How does a nanobody grip a surface where acidic and basic side chains lie among nonpolar ones, spread over strands, loops and helices? It has to cover the greasy parts while finding partners for the polar groups it cuts off from water. The target posing this problem is a YgiT-type zinc finger domain-containing protein. Every structure and outcome here is computed, not measured.

Target sequence: MRCVICGSPDIEHKEVEEEIKVGNDIVIVPAKVKVCMNCGERYYDRETMKMLEEVEDKIEKKQLKFELMGKVLKVAGGDVKIKA

Starting nanobody: EVQLVESGGGVVQPGGSLRLSCAASGFTRRYYTDYWYRQAAGIERELIAAISTDGNAKYVDSVKGRFTISRDNSENTMYLQMNSLRAEDTGLYYCARAPGFGGGVIYPFGPLLSWGQGTLVTVSS

The two are predicted to dock like this:
């Protein structure tokens, strides 16, 4: 196959870490995808998409066990200015 | 149950503009990638633009700088603004949707896409 964005034939099968946001949580899911080595676009087969959809559904139903990888921290203090 | 409905096609002169709309209904997932494809007579459908739930947009070279894909999540509607239209842009324009997750544009292998019925764009003098 060729990349639909740049036309490169240089597509490699790689394992990536997909981030799924669910409420205030970020869940890391390993996934095997094809990646265009010229422009970085990722390509997902039916089995991978189905697995990720099932993982997302189980996260919402609280049917998965997780290992904590770290914390999400918010900068405290009155002088922090955040652009709208 | 799921439905995509395109609108906004019509006849326009070269150099003119059109705005296509794609209304989605019946989808129950929170994340998806939306696409515009076009099909000229006798040719396979070609991808022209894609947009993720987070608003990341991608374009093929032939439309970069002329077309803008956008979405309104509150109305579950996607748009394609087409400027500087050329005769070669004539065709049937389809919106499509695939499941997504995270913020990136997703390119599924094979026929994972839900499709609309198409809206005809004719660019002629």
């Amino acid at each position: 196959m060729r990349c639909v964005i740049c036309g490169s034939p240089d597509i490699e099968h790689k394992e990536v870490e997909e981030e799924i946001k669910v409420g205030n949580d970020i869940v890391i899911v390993p996934a095997k995808v094809k990646v265009c080595m010229n422009c970085g676009e990722r390509y997902y087969d039916r089995e991978t998409m189905k697995m990720l959809e099932e993982v997302e559904d189980k996260i919402e139903k609280k049917q998965l066990k997780f290992e904590l990888m770290g914390k999400v921290l918010k900068v405290a203090g009155g002088d922090v200015k955040i652009k709208a | 149950e799921v439905q995509l409905v395109e609108s906004g096609g019509g006849v326009v002169q070269p150099g003119g503009s059109l705005r296509l709309s794609c209304a989605a209904s019946g989808f129950t997932r929170r994340y998806y990638t939306d696409y515009w494809y076009r099909q000229a007579a006798g040719i396979e459908r070609e991808l022209i633009a894609a947009i993720s739930t987070d608003g990341n947009a991608k374009y093929v070279d032939s439309v970069k700088g002329r077309f803008t894909i956008s979405r309104d999540n509150s109305e579950n509607t996607m748009y394609l603004q087409m400027n500087s239209l050329r005769a070669e842009d004539t065709g049937l324009y389809y919106c499509a949707r695939a499941p997504g997750f995270g913020g990136g544009v997703i390119y599924p292998f094979g026929p994972l896409l839900s499709w609309g019925q198409g809206t005809l764009v004719t660019v002629s003098s």

Residues are numbered sequentially along each chain, without an antibody numbering scheme. Each trial edits the parent sequence, meaning the best design so far, and is judged against it.

Trial 1. What's the predicted binding outcome of R29K+G100P?

Prediction: A reduction. The edits keep a positive charge in CDR1 and stiffen the CDR3 backbone. Neither the start nor this variant can be placed reliably on the target, so contacts cannot explain the result. The start remains the parent sequence.

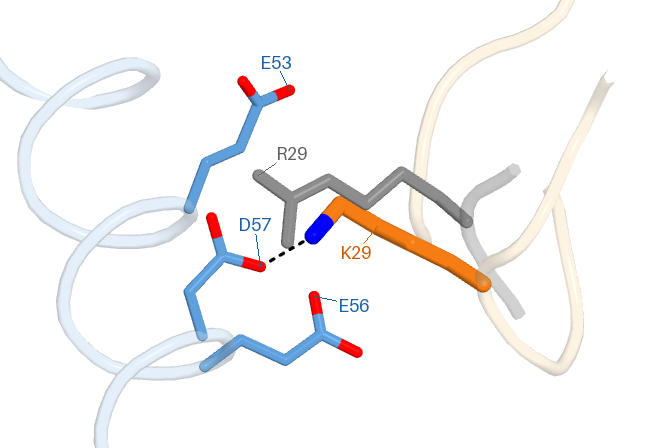
R29K with target E53, E56 and D57, showing the old side chain in gray, the new one in orange and target residues in blue. Here and below, any dashes link polar atoms that lie close in one sampled model; the text goes by what most predictions agree on, which may be fewer bonds.

Trial 2. In the computational model, does G104R+P108V tighten or loosen the complex?

Prediction: It tightens the complex greatly, and both edits enter the parent sequence. The binder now takes a well-defined position, with V108 in CDR3 against target M49, a good nonpolar match. Binder R104 lies along target R42 despite their shared charge. Replacing a glycine and a proline may also reshape the loop, and neither edit can be credited alone.

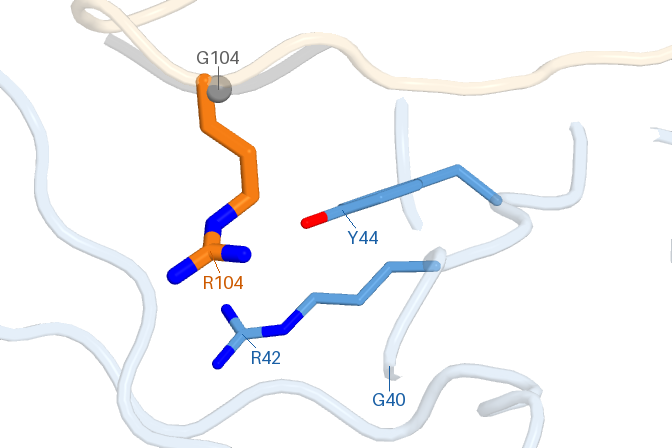
G104R with target G40, R42 and Y44.

Trial 3. Is R29F+Y107Q predicted to make a better or a worse binder?

Prediction: A much worse binder. Position 29 loses its salt bridge to target E56 and only grazes target E53. In CDR3, Q107 keeps the tyrosine's hydrogen bond to target E41 and its backbone bonds to target R42 and Y44, but no longer reaches target I5. Other contacts shift too. Lost charge pairing and reduced packing could both contribute.

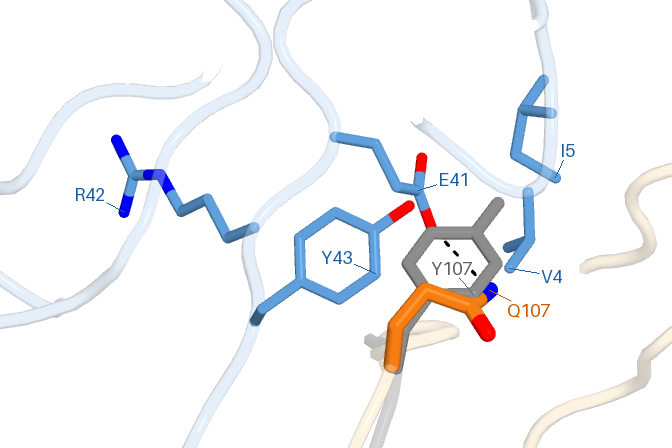
Y107Q with target V4, I5, E41, R42 and Y43.

Trial 4. If Y107H goes into the binder, is the modelled complex more or less stable?

Prediction: Less stable. Histidine preserves the tyrosine's hydrogen bonds and its packing against target V4, I5, E41 and Y43, so local contacts explain little. The smaller, more polar ring may cover this patch less well. Binder F101 also loses its backbone hydrogen bond to target K21.

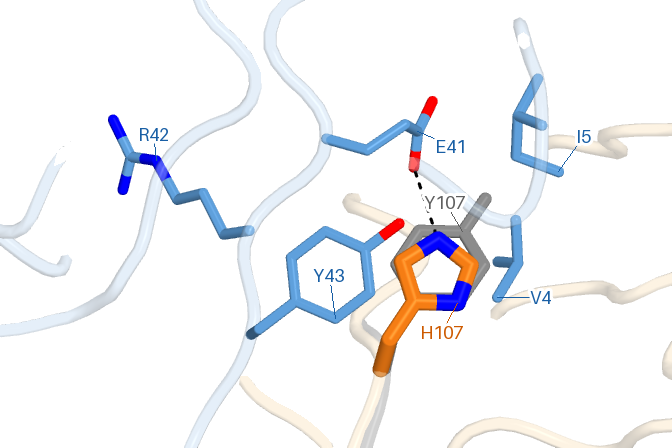
Y107H with target V4, I5, E41, R42 and Y43.

Trial 5. Does F109P+P111D bring a predicted gain in affinity?

Prediction: Yes, computed affinity improves, and both CDR3 edits are carried forward. Binder P111 has no lasting partner, whereas D111 forms a salt bridge with target R46. Position 109 only skims the target as either residue. The new charge pair is a plausible cause, but so is the effect of moving a proline within the loop.

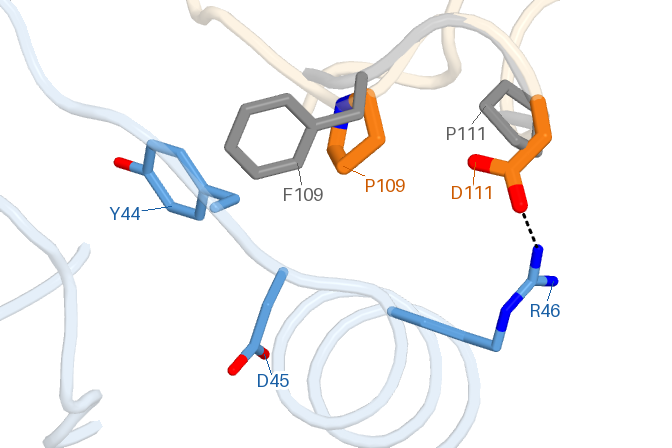
F109P+P111D with target Y44, D45 and R46.

Trial 6. What's the computed binding outcome of R29M+D111W?

Prediction: A reduction. In this parent sequence, R29 pairs with the acidic target residues E53, E56 and D57, while neutral M29 finds no stable contact. Binder W111 rests against target R46 but cannot form the aspartate's salt bridge. Either loss could account for the result.

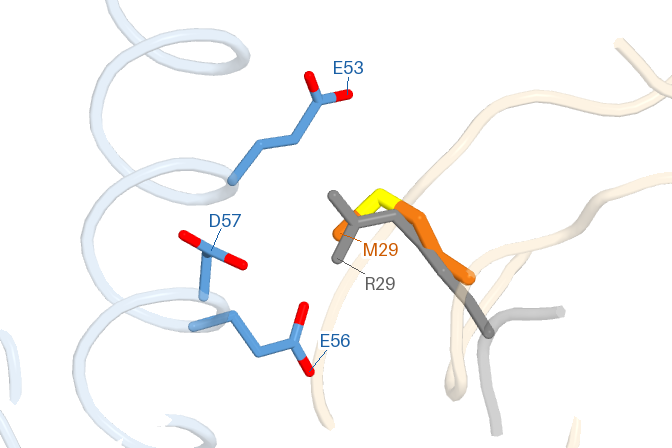
R29M with target E53, E56 and D57.

Trial 7. In the model, does G100Y+G102Y tighten or loosen the complex?

Prediction: It loosens the complex. Both CDR3 glycines touch the target only lightly. Their replacement brings Y102 against target K21 and leaves Y100 without a steady partner. Meanwhile, target K21 loses its salt bridge to binder D54 and its backbone bond to binder F101, and binder P99 leaves target M49. The added bulk probably distorts the loop.

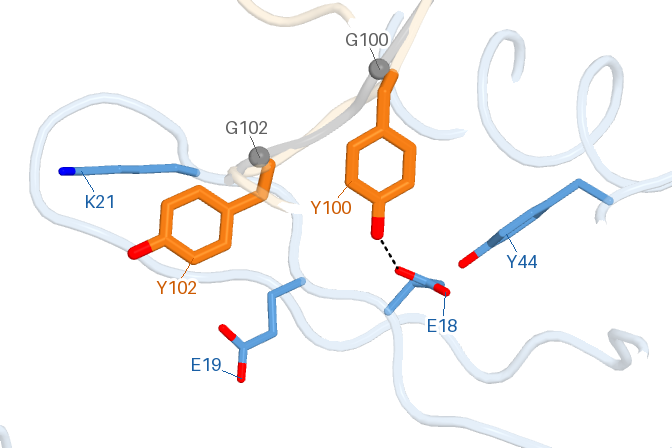
G100Y+G102Y with target E18, E19, K21 and Y44.

Trial 8. Would you expect L112W to give a better or a worse binder?

Prediction: A far worse binder. L112 in CDR3 sits against target R46 and M49. Tryptophan keeps those neighbours and adds target K50 and E53, but the backbone bond from binder F101 to target K21 gives way to one from binder G102 to target E19. The large ring seems to displace the loop, so touching more of the target need not mean fitting it better.

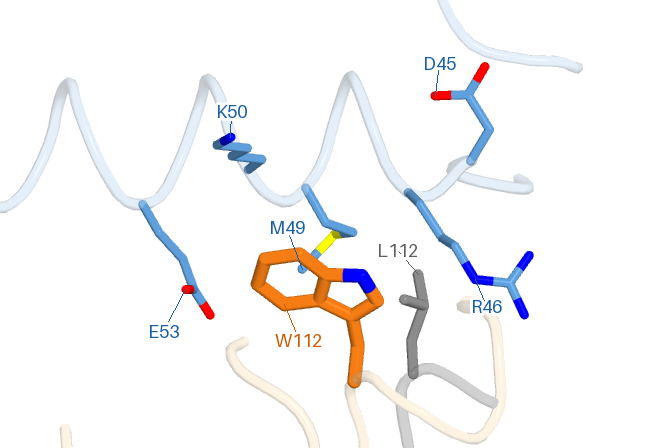
L112W with target D45, R46, M49, K50 and E53.

Trial 9. With F101L+D111L in the binder, is the computed complex more or less stable?

Prediction: Much less stable. F101 in CDR3 spans target I20 on a strand and the helical target residues M49, L52, E53 and E56. Leucine keeps only L52 of these, shifts toward target E18 and Y44, and loses the backbone bond to target K21. Binder L111 still touches target R46, without a salt bridge.

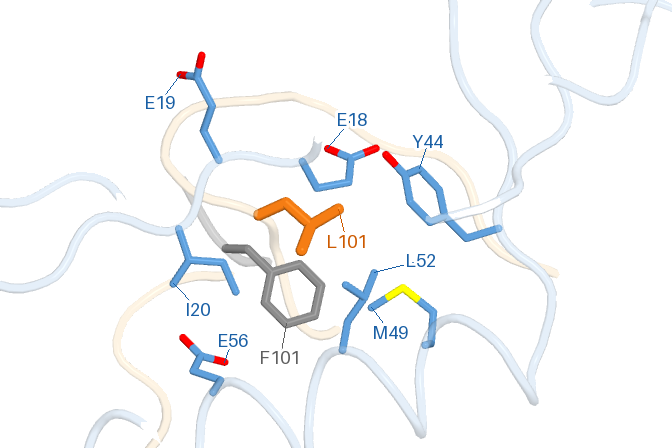
F101L with target E18, E19, I20, Y44, M49, L52 and E56.

Trial 10. Is D111F predicted to be a gain-of-affinity substitution?

Prediction: No, modelled affinity is about unchanged, and D111 stays. Phenylalanine replaces the salt bridge to target R46 with packing, and an aromatic face against arginine may be a fair exchange. This tolerance suggests, without proving, that the edits at binder positions 29 and 101 weigh most in trials 6 and 9.

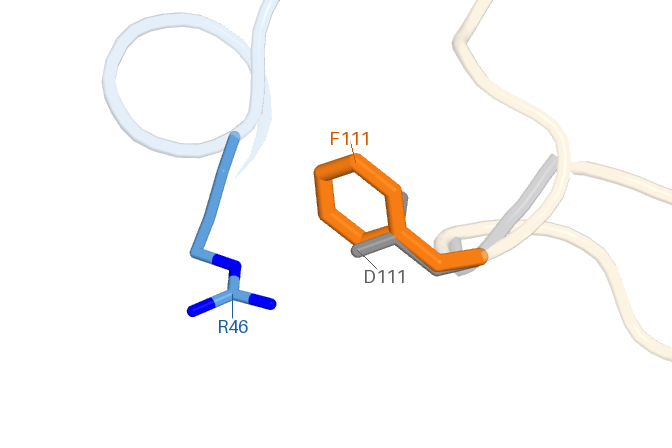
D111F with target R46.

Trial 11. What's the modelled binding outcome of D54G+Y107F?

Prediction: A reduction. Binder F107 keeps the ring packing and backbone bonds but, lacking a hydroxyl, loses the hydrogen bond to target E41. G54 in CDR2 gives up the salt bridge to target K21, which also loses its backbone bond to binder F101. The missing polar links probably matter, though their shares cannot be separated.

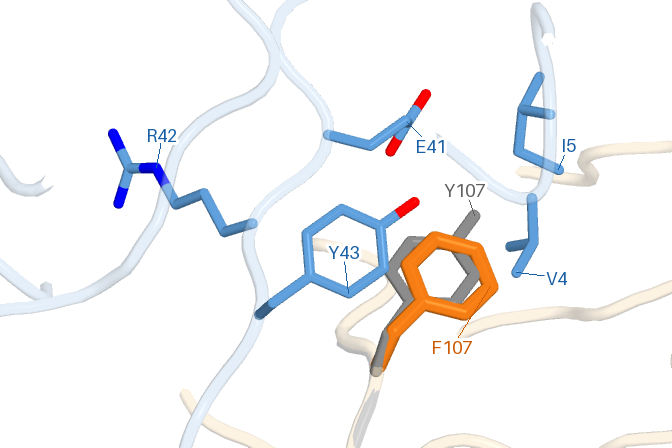
Y107F with target V4, I5, E41, R42 and Y43.

Trial 12. Does K58E tighten or loosen the computed complex?

Prediction: It loosens the complex. K58 in CDR2 forms a salt bridge with target E41. Glutamate stays against the same residue, placing negative charges side by side. With no other edit present, the switch from attraction to repulsion is the likely cause.

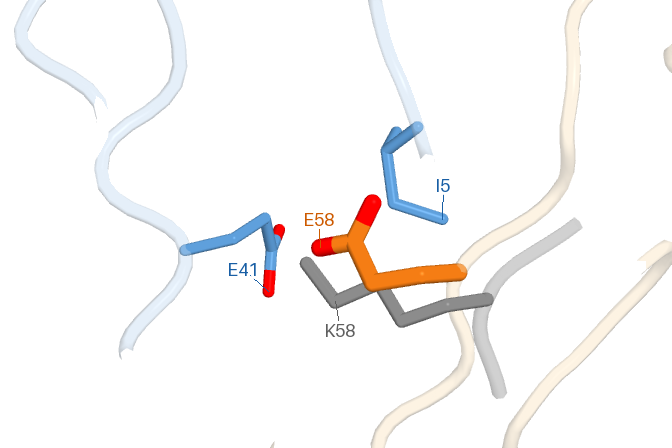
K58E with target I5 and E41.

Trial 13. In the model, does G102N turn this into a better or a worse binder?

Prediction: A better binder, and the edit joins the parent sequence. Where glycine only brushes target E19 and K21, asparagine hydrogen-bonds to target E18 and the backbone of target E19, and leans on target K21. These links to the strand apparently outweigh the loss of binder D54's salt bridge to that lysine.

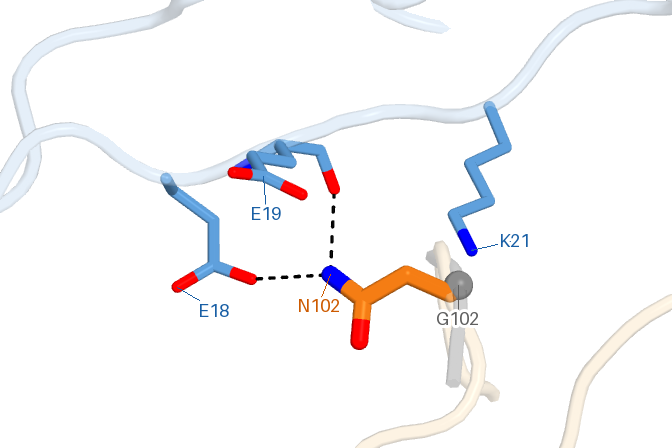
G102N with target E18, E19 and K21.

Trial 14. If N102H goes into the binder, is the predicted complex more or less stable?

Prediction: Less stable. Histidine still meets target K21 but loses the hydrogen bonds to target E18 and E19. Next door, binder F101 loses target M49 and its backbone bond to target K21. The ring presumably cannot place its polar atoms where the amide does.

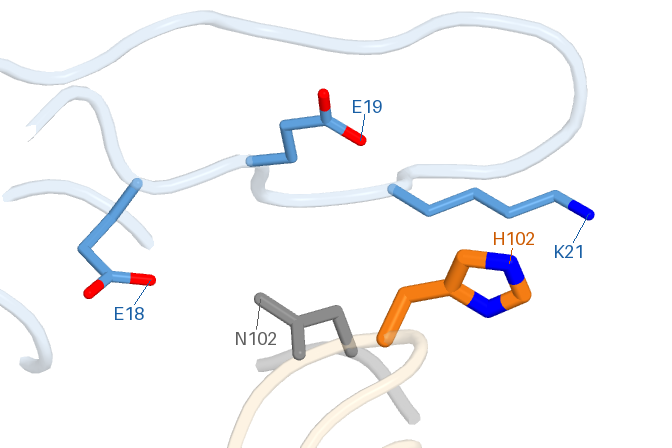
N102H with target E18, E19 and K21.

Trial 15. Does G100K+D111W raise the computed affinity?

Prediction: No, predicted affinity falls sharply. In the parent sequence, G100 grazes target E56 and D111 pairs with target R46, but the variant has no reliable placement from which to read contacts. Since another aromatic residue is tolerated at 111, suspicion falls on the loss of glycine, although no trial isolates it.

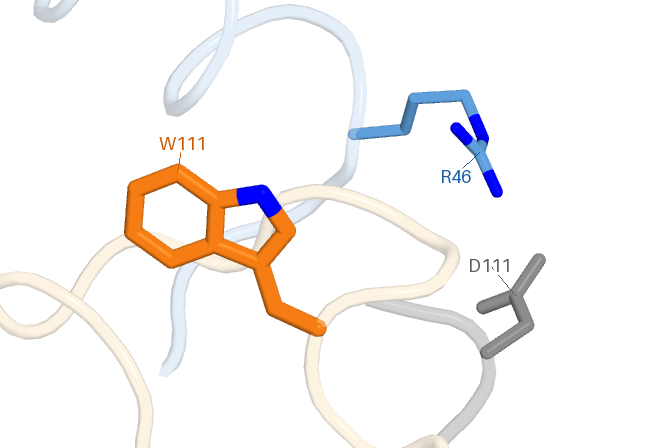
D111W with target R46, the variant overlaid on the pose of the parent sequence.

Trial 16. What's the expected binding outcome of D54S+Y59F?

Prediction: No meaningful shift, so the parent sequence stands. Binder D54 already lacks a steady target partner, as does serine in its place. Position 59 makes only glancing contact with target I5 with either ring. Both CDR2 positions appear peripheral in this design.

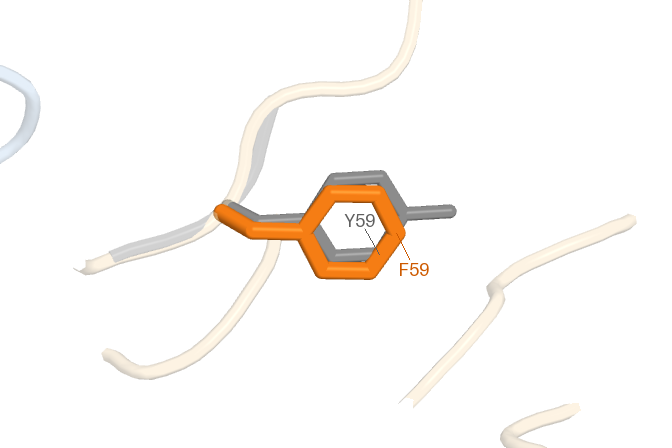
Y59F, with no target residue near enough to draw.

Trial 17. In the computational model, does P99W+F101D tighten or loosen the complex?

Prediction: It loosens the complex. Binder P99 touches only target M49, whereas W99 covers much of the patch that F101 vacates and hydrogen-bonds to target E56. However, D101 puts a negative charge beside target E18, and binder N102 loses its hydrogen bonds to target E18 and E19. The tryptophan may partly compensate for the missing phenylalanine.

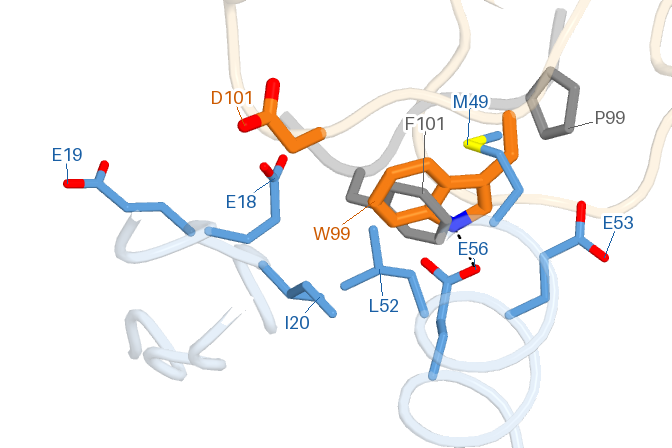
P99W+F101D with target E18, E19, I20, M49, L52, E53 and E56.

Trial 18. Is K58D+N102E predicted to yield a better or a worse binder?

Prediction: A much worse binder. D58 faces target E41 with a like charge in place of the lysine's salt bridge. Binder E102 keeps touching target K21 but loses the hydrogen bonds to target E18 and E19, as expected of a carboxylate with no hydrogen to donate. Binder F101 also slips off target M49. Both edits probably contribute.

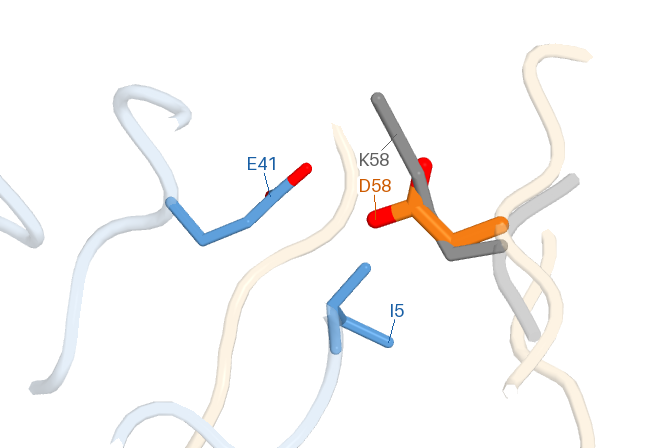
K58D with target I5 and E41.

The best design overall is the one from trial 13, carrying G102N+G104R+P108V+F109P+P111D. It is predicted to bind far better than the start, and its interface is modelled with confidence.

Its sequence: EVQLVESGGGVVQPGGSLRLSCAASGFTRRYYTDYWYRQAAGIERELIAAISTDGNAKYVDSVKGRFTISRDNSENTMYLQMNSLRAEDTGLYYCARAPGFNGRVIYVPGDLLSWGQGTLVTVSS

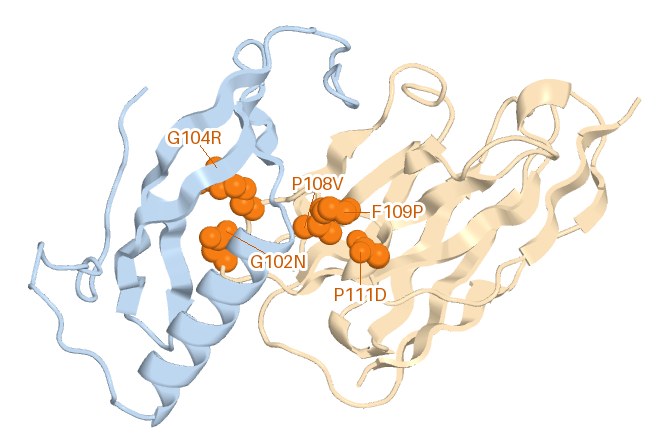
The whole final complex, with the target in pale blue, the binder in pale orange and side chains that differ from the start as orange spheres.

The predictions favor an interface carried mainly by CDR3. Its nonpolar core gathers binder P99, F101, I106, V108 and L112 around target M49, with phenylalanine at 101 also reaching target I20 and L52. Tyrosine is preferred at binder position 107, where the ring covers target V4, I5 and Y43 and the hydroxyl meets target E41. Backbone hydrogen bonds tie these aromatic positions to target K21, R42 and Y44.

Around that core, the models favor a small neutral amide at binder position 102 for target E18 and E19, a positive charge at 58 for target E41 and, less certainly, arginine at 29 for target E56. Position 111 can meet target R46 with either aspartate or phenylalanine. Binder R104, V108 and P109 arrive in paired edits, so their individual worth is unknown.

The predictions argue against acidic residues at binder positions 58, 101 and 102, which lie near target glutamates, and against tryptophan at 112 or histidine at 102 and 107. Glycine is the safer choice at 100, though that evidence comes only from combined edits. Above all, they favor side chains that complement the target while leaving the loop's backbone hydrogen bonds in place.